Engineer: The binder covers a largely helical surface of a DUF433 domain-containing protein, where hydrophobic patches lie among charged residues.

The target sequence is: MRCWRGSLASALRCRVIHCRIVADMASVQKSMRIRRETLRAIEQLGSEEGLDFSATANQLLEEAVRMRRCPGIVFTHGPSGRRATVAGTGLDVWEIVATYHGLGRSERRLRRAYDWLTEPQLRAALAYYAQYPDEVDARLRREASLSAASLERHHPALVVRARRPPRR

The starting design, a three-helix minibinder, is: MEKILAEFLFQLFFMRSNFKKVDEKKAYKMFEIIMDNFEEIMKKNGVSPEDIKEMKKELEEFFDYLAEEAKKNR

Backbone model:
Amino acid sequence: MRCWRGSLASALRCRVIHCRIVADMASVQKSMRIRRETLRAIEQLGSEEGLDFSATANQLLEEAVRMRRCPGIVFTHGPSGRRATVAGTGLDVWEIVATYHGLGRSERRLRRAYDWLTEPQLRAALAYYAQYPDEVDARLRREASLSAASLERHHPALVVRARRPPRR
Amino acid sequence: MEKILAEFLFQLFFMRSNFKKVDEKKAYKMFEIIMDNFEEIMKKNGVSPEDIKEMKKELEEFFDYLAEEAKKNR
């Protein structure tokens, strides 16, 4: 916007510099008008979660975009914050993906393990993982780290047994 | 082989969350399916049937431990 304008080369340099500056700040500023009742609802949700308006609005917008890209996924509160879940099941995406990995990434075995879930429900979890692998993988790594630490602290003999070769 | 076994134990540990959300019968069915996959991998890596049997017994004991822990948190 401030990029002006004597020549095309000058305009291009200005636009590039502006884009880089915005990217370096990790966010983009946009102005919008919000209906008064929507604003109050956002503020109430933020108060319930201990978040300011900007954090609440960004969370809501991102979740809305993700739900439109990934039908069958909703977001719920958990101990580690907001998380993706398969609508109507109470099962988190990361939980289904963890089981999927443990089954050798076999969709057939996953369907057998979750035989009370419909095929669209399982596909919703896997499709979300395909779209947002970094998020899901980061959650899996954190869960693995917390679980290993808990196991070592409270059940050290089981950890030693698990890491040894089989015995006769 | 120790690394492979440790990876399976961590995968079973992830299933702990499922114990709180599914009944025990479903959890053991999921475990059976995971163990079938484990046995297949061990066979492909040249592990003897006797060694596979012993390793499965250890994994079953660990899974039973996780199942009992999940019941205490209900």

Analyst: Every structure and binding outcome here is computed, with no measured affinity behind it.

Engineer: What does editing the binder's leucine 5 to proline do?

Analyst: Predicted binding hardly changes, so the start remains our reference, the best design so far. Leu5 only grazes target Ala162, and Pro5 has no lasting contact. Proline disrupts helices, but may be tolerated this near the beginning of helix 1.

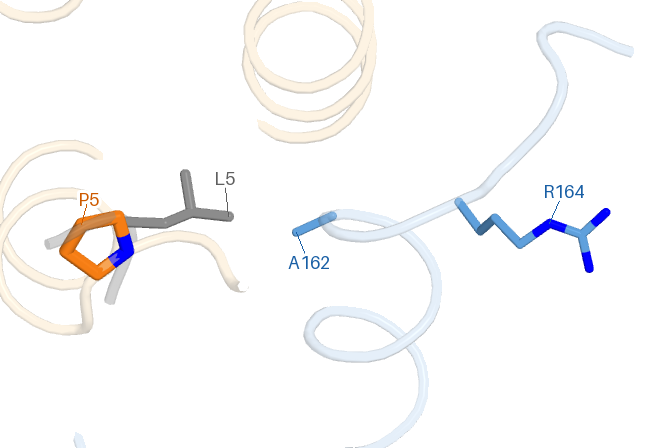
Leucine 5 to proline near target Ala162 and Arg164, with the old side chain gray, the new one orange and target residues blue. The close-ups each come from a single predicted structure, whose polar contacts are dashed; the text follows the consensus of the predictions, so the two can differ.

Engineer: And lysine 21 to arginine, further along that helix?

Analyst: That is predicted to weaken binding. Lys21 forms salt bridges with target Asp92 and Glu95, hydrogen-bonds to Gly90's backbone and rests against Leu91. Arginine yields no reliable placement; it keeps the charge, but its broader tip may fit poorly.

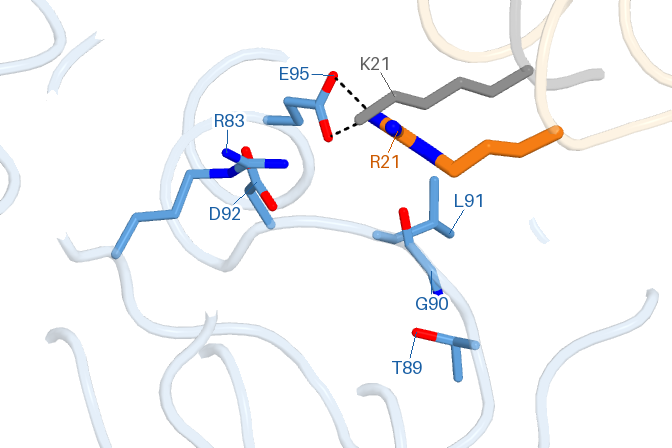
Lysine 21 to arginine beside target Arg83, Gly90, Asp92 and Glu95.

Engineer: How about lysine 21 to histidine?

Analyst: Computed binding goes down, again without a dependable structure. Shorter and mostly neutral, histidine probably cannot replace lysine's salt bridges.

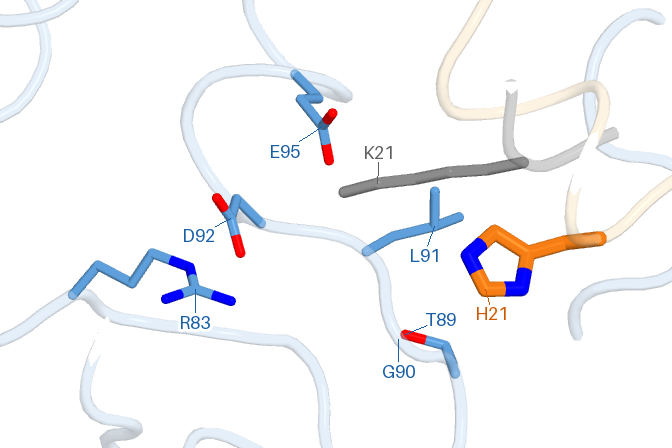
Lysine 21 to histidine beside target Gly90, Leu91, Asp92 and Glu95.

Engineer: In helix 2, what about asparagine 37 to aspartate?

Analyst: Predicted binding is much weaker. Asn37 hydrogen-bonds to target Arg109 and lies against Leu103. Aspartate might seem to suit arginine, but a charge beside leucine could be costly. The new arrangement is too uncertain to tell.

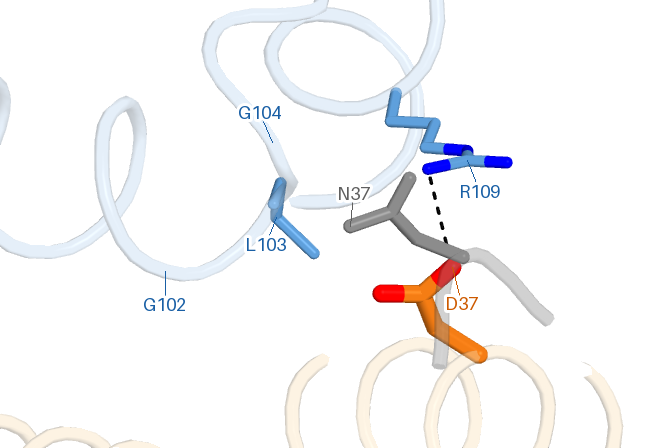
Asparagine 37 to aspartate near target Leu103 and Arg109.

Engineer: A turn earlier, isoleucine 33 to glutamine?

Analyst: The design is less likely to bind, by the model, and its position is uncertain. Ile33 nestles among target Leu103, Arg109, Arg112 and Ala113. A polar amide presumably suits their hydrocarbon surfaces less well.

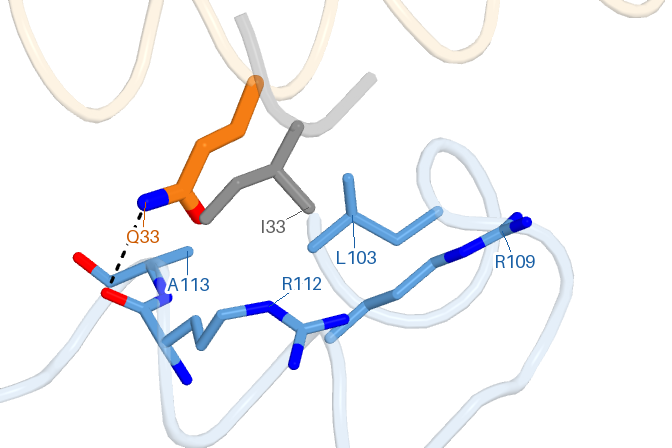
Isoleucine 33 to glutamine among target Leu103, Arg109, Arg112 and Ala113.

Engineer: Suppose we pair lysine 26 to isoleucine with aspartate 51 to glutamate?

Analyst: Computed binding stays about level, and neither edit is kept. In helix 2, Ile26 leans on target Trp116 as Lys26 does. Position 51, in helix 3, stays out of regular contact either way.

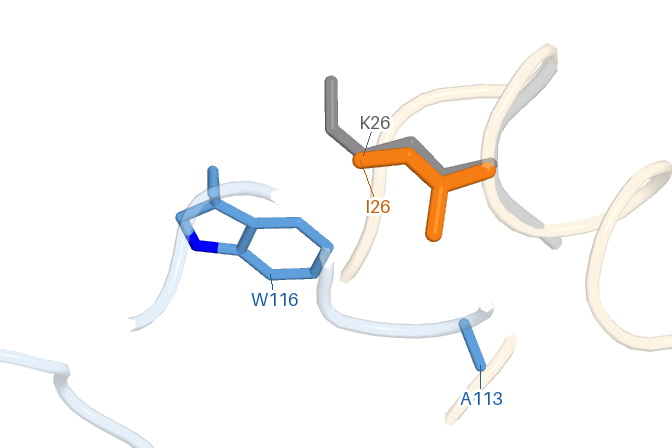
Lysine 26 to isoleucine near target Ala113 and Trp116.

Engineer: What does aspartate 36 to glutamate do in helix 2?

Analyst: It is predicted to strengthen binding greatly, and this design becomes the reference. Asp36 has no stable partner, whereas Glu36 forms a salt bridge with target Arg112, probably because its extra carbon supplies the reach. Elsewhere, binder Glu2 pairs with target Arg161, and binder Ala6 meets target Ala162.

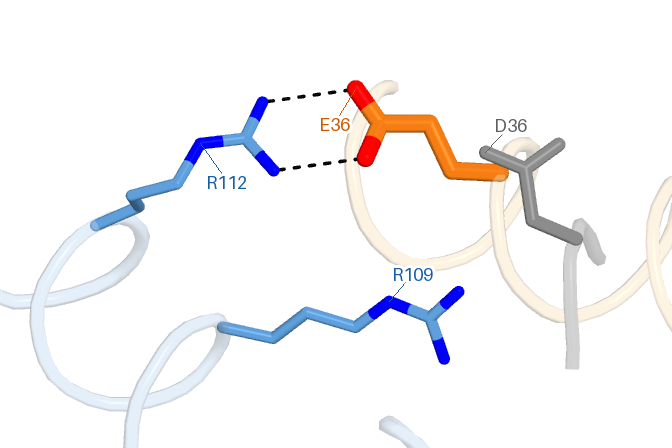
Aspartate 36 to glutamate near target Arg109 and Arg112.

Engineer: With Glu36 in place, what about phenylalanine 62 to tyrosine?

Analyst: Computed binding drops sharply. Phe62, in helix 3, rests on target Leu158. Tyr62 also touches Leu151 and His155, but the binder shifts, and its Glu2 loses target Arg161. The added hydroxyl may be awkward among leucines.

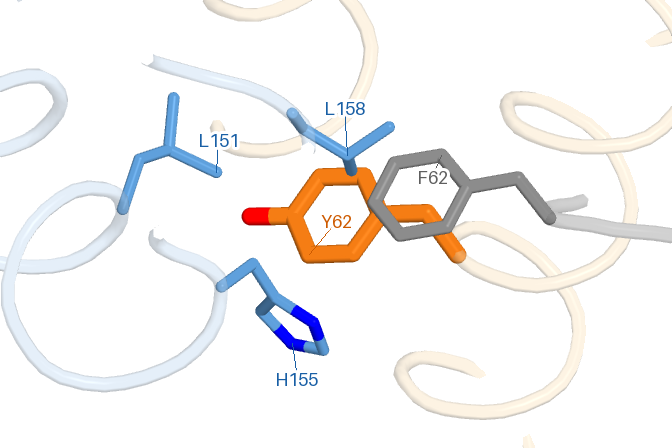
Phenylalanine 62 to tyrosine near target Leu151, His155 and Leu158.

Engineer: In the same helix, glutamate 58 to isoleucine?

Analyst: Predicted binding is weaker. Ile58 still touches target Arg161 but cannot make Glu58's salt bridge, and binder Glu2 loses its bridge to that arginine too. This suggests Arg161 prefers an acidic partner.

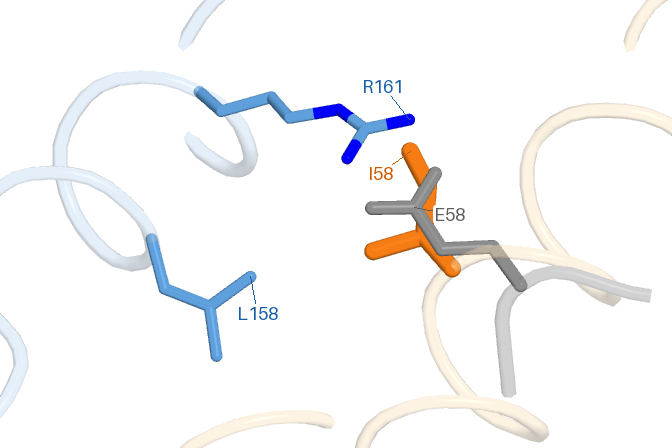
Glutamate 58 to isoleucine near target Leu158 and Arg161.

Engineer: What if helix 1 gets both phenylalanine 10 to isoleucine and phenylalanine 14 to alanine?

Analyst: By the model, the binder is far less likely to bind, and it moves. Phe10 spans a patch including target Ala144, Ser147 and Ala148; Ile10 retains only Ala144. Phe14 sits among target Trp94, Ala98, Leu140, Glu143 and Ala144, while Ala14 touches just Trp94 and Glu95. Lost hydrophobic bulk is a likely cause, though neither edit is tested alone.

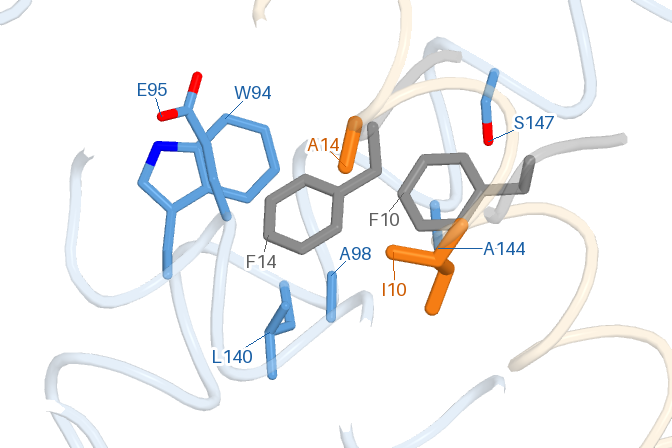
Phenylalanine 10 to isoleucine and phenylalanine 14 to alanine near target Trp94, Ala98, Leu140 and Ala144, with the old binder overlaid on the new pose.

Engineer: And leucine 5 to aspartate together with lysine 21 to leucine?

Analyst: The pair is predicted to weaken binding greatly. Leu5 merely brushes target Arg161, and neither new residue holds a contact as the binder repositions. Losing Lys21's salt bridges and hydrogen bond seems the likelier cause, but Asp5 may contribute.

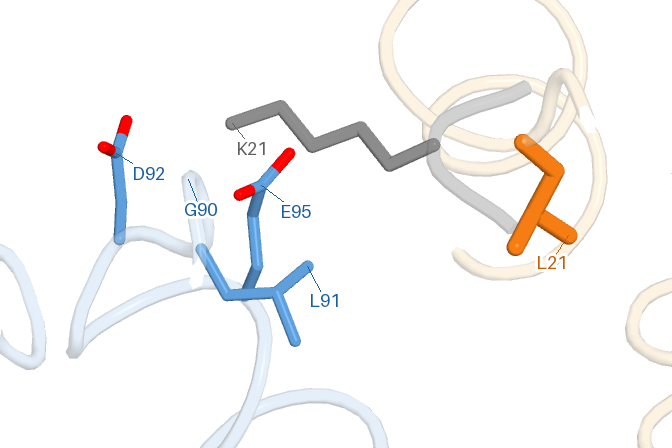
Lysine 21 to leucine beside target Gly90, Leu91, Asp92 and Glu95.

Engineer: What about lysine 21 to methionine alone?

Analyst: Computed binding falls steeply, and the binder shifts. Met21 lies against target Gly90 and Leu91 but offers no charge to Asp92 or Glu95. With the arginine result, this suggests the site needs both lysine's charge and its shape.

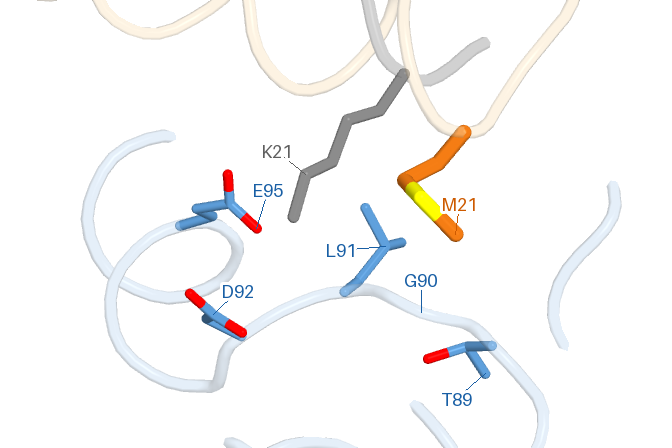
Lysine 21 to methionine beside target Gly90, Leu91, Asp92 and Glu95.

Engineer: Also in helix 1, phenylalanine 13 to histidine with asparagine 18 to glutamine?

Analyst: Predicted binding is stronger, and both edits join Glu36 in the reference. His13 keeps phenylalanine's contacts with target Ser147, Ser150 and Leu151 and adds a hydrogen bond to Ser147. Gln18 preserves asparagine's hydrogen bonds to target Thr99 and Glu95's backbone, adds one to Tyr114 and touches Leu91. Both seem suited to partly polar surroundings, but their contributions cannot be separated.

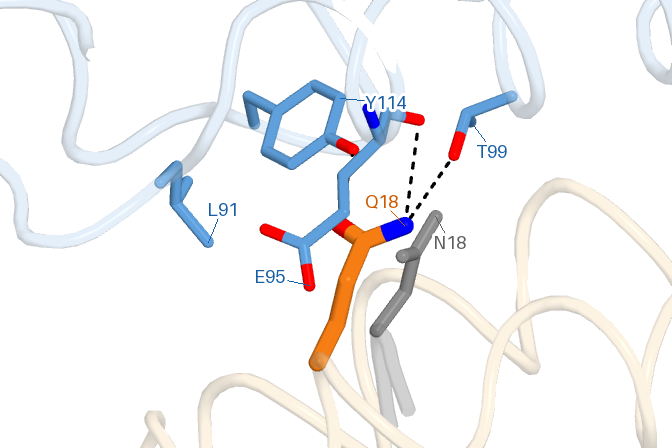
Asparagine 18 to glutamine among target Leu91, Glu95, Thr99 and Tyr114.

Engineer: From there, isoleucine 33 to valine?

Analyst: Computed binding is essentially unchanged, so Ile33 stays. Valine touches the same target residues, suggesting a slightly smaller branched hydrophobe suffices.

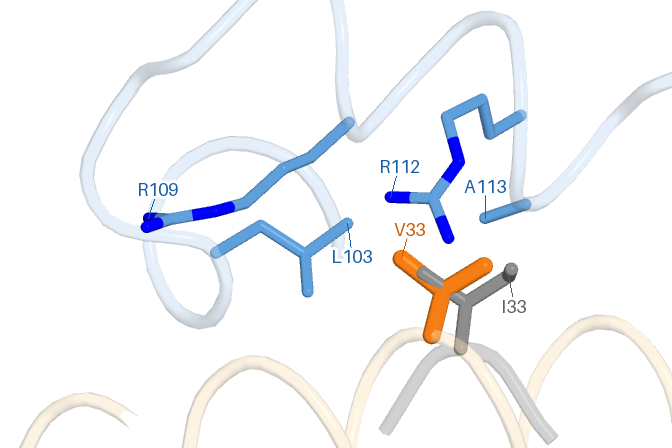
Isoleucine 33 to valine among target Leu103, Arg109, Arg112 and Ala113.

Engineer: How about isoleucine 33 to methionine with phenylalanine 62 to leucine?

Analyst: Predicted binding is far weaker. Met33 keeps isoleucine's partners, while Leu62 holds target Leu158 but loses the His155 contact that Phe62 makes in this reference. The binder shifts, and its Phe10 leaves target Leu151 and Leu158. The missing ring may matter, but either edit could be responsible.

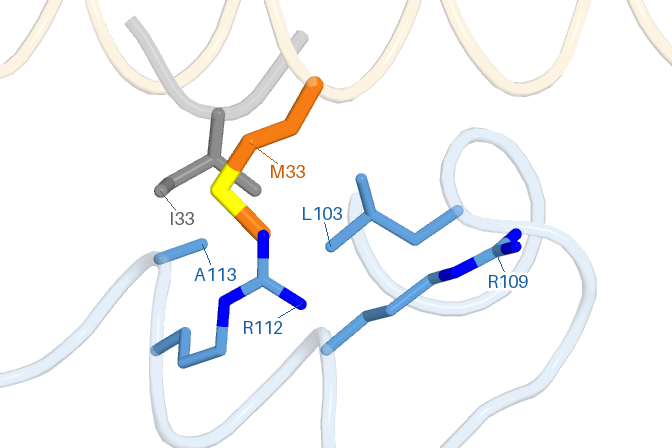
Isoleucine 33 to methionine among target Leu103, Arg109, Arg112 and Ala113.

Engineer: And methionine 30 to tryptophan, in helix 2?

Analyst: That step is predicted to weaken binding. Met30 lies against target Tyr114 and Trp116. Trp30 keeps Tyr114, meets Ala113 and hydrogen-bonds to Thr99, but gives up Trp116. Binder Glu2 and Phe10 also lose contacts, so the large ring may disturb the wider fit.

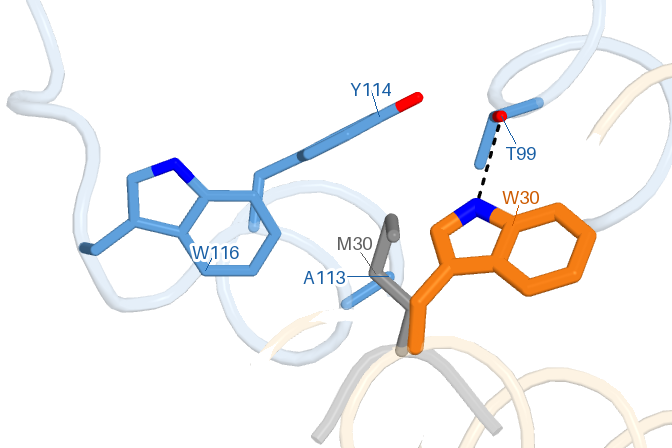
Methionine 30 to tryptophan near target Thr99, Ala113, Tyr114 and Trp116.

Engineer: Which design comes out best overall?

Analyst: The one carrying His13, Gln18 and Glu36. Its modelled interface is confident, and its predicted binding is much stronger than the start's.

Its sequence is: MEKILAEFLFQLHFMRSQFKKVDEKKAYKMFEIIMENFEEIMKKNGVSPEDIKEMKKELEEFFDYLAEEAKKNR

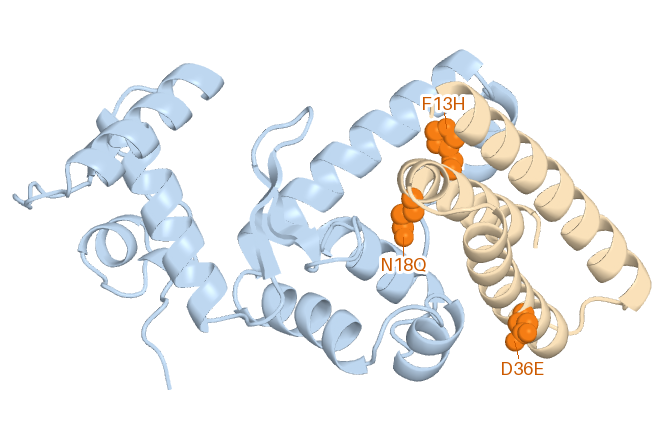
The whole final complex, with the target pale blue, the binder pale orange and side chains that differ from the start as orange spheres.

Engineer: So what does this target want from a binder?

Analyst: In binder helix 1, the predictions favor Phe10 and Phe14 on hydrophobic patches, the hydrogen-bonding combination of His13 and Gln18, and lysine specifically at 21, facing target Asp92 and Glu95. In helix 2, they favor flexible Met30, a branched hydrophobe at 33, neutral Asn37, and Glu36 reaching target Arg112. In helix 3, they favor Glu58 beside target Arg161 and Phe62 against target His155 and Leu158.

They argue against replacing Lys21, shrinking both helix 1 phenylalanines, or removing the charge at 58. They also disfavor tryptophan at 30, glutamine at 33, aspartate at 37 and tyrosine at 62, even where a larger side chain touches more of the target.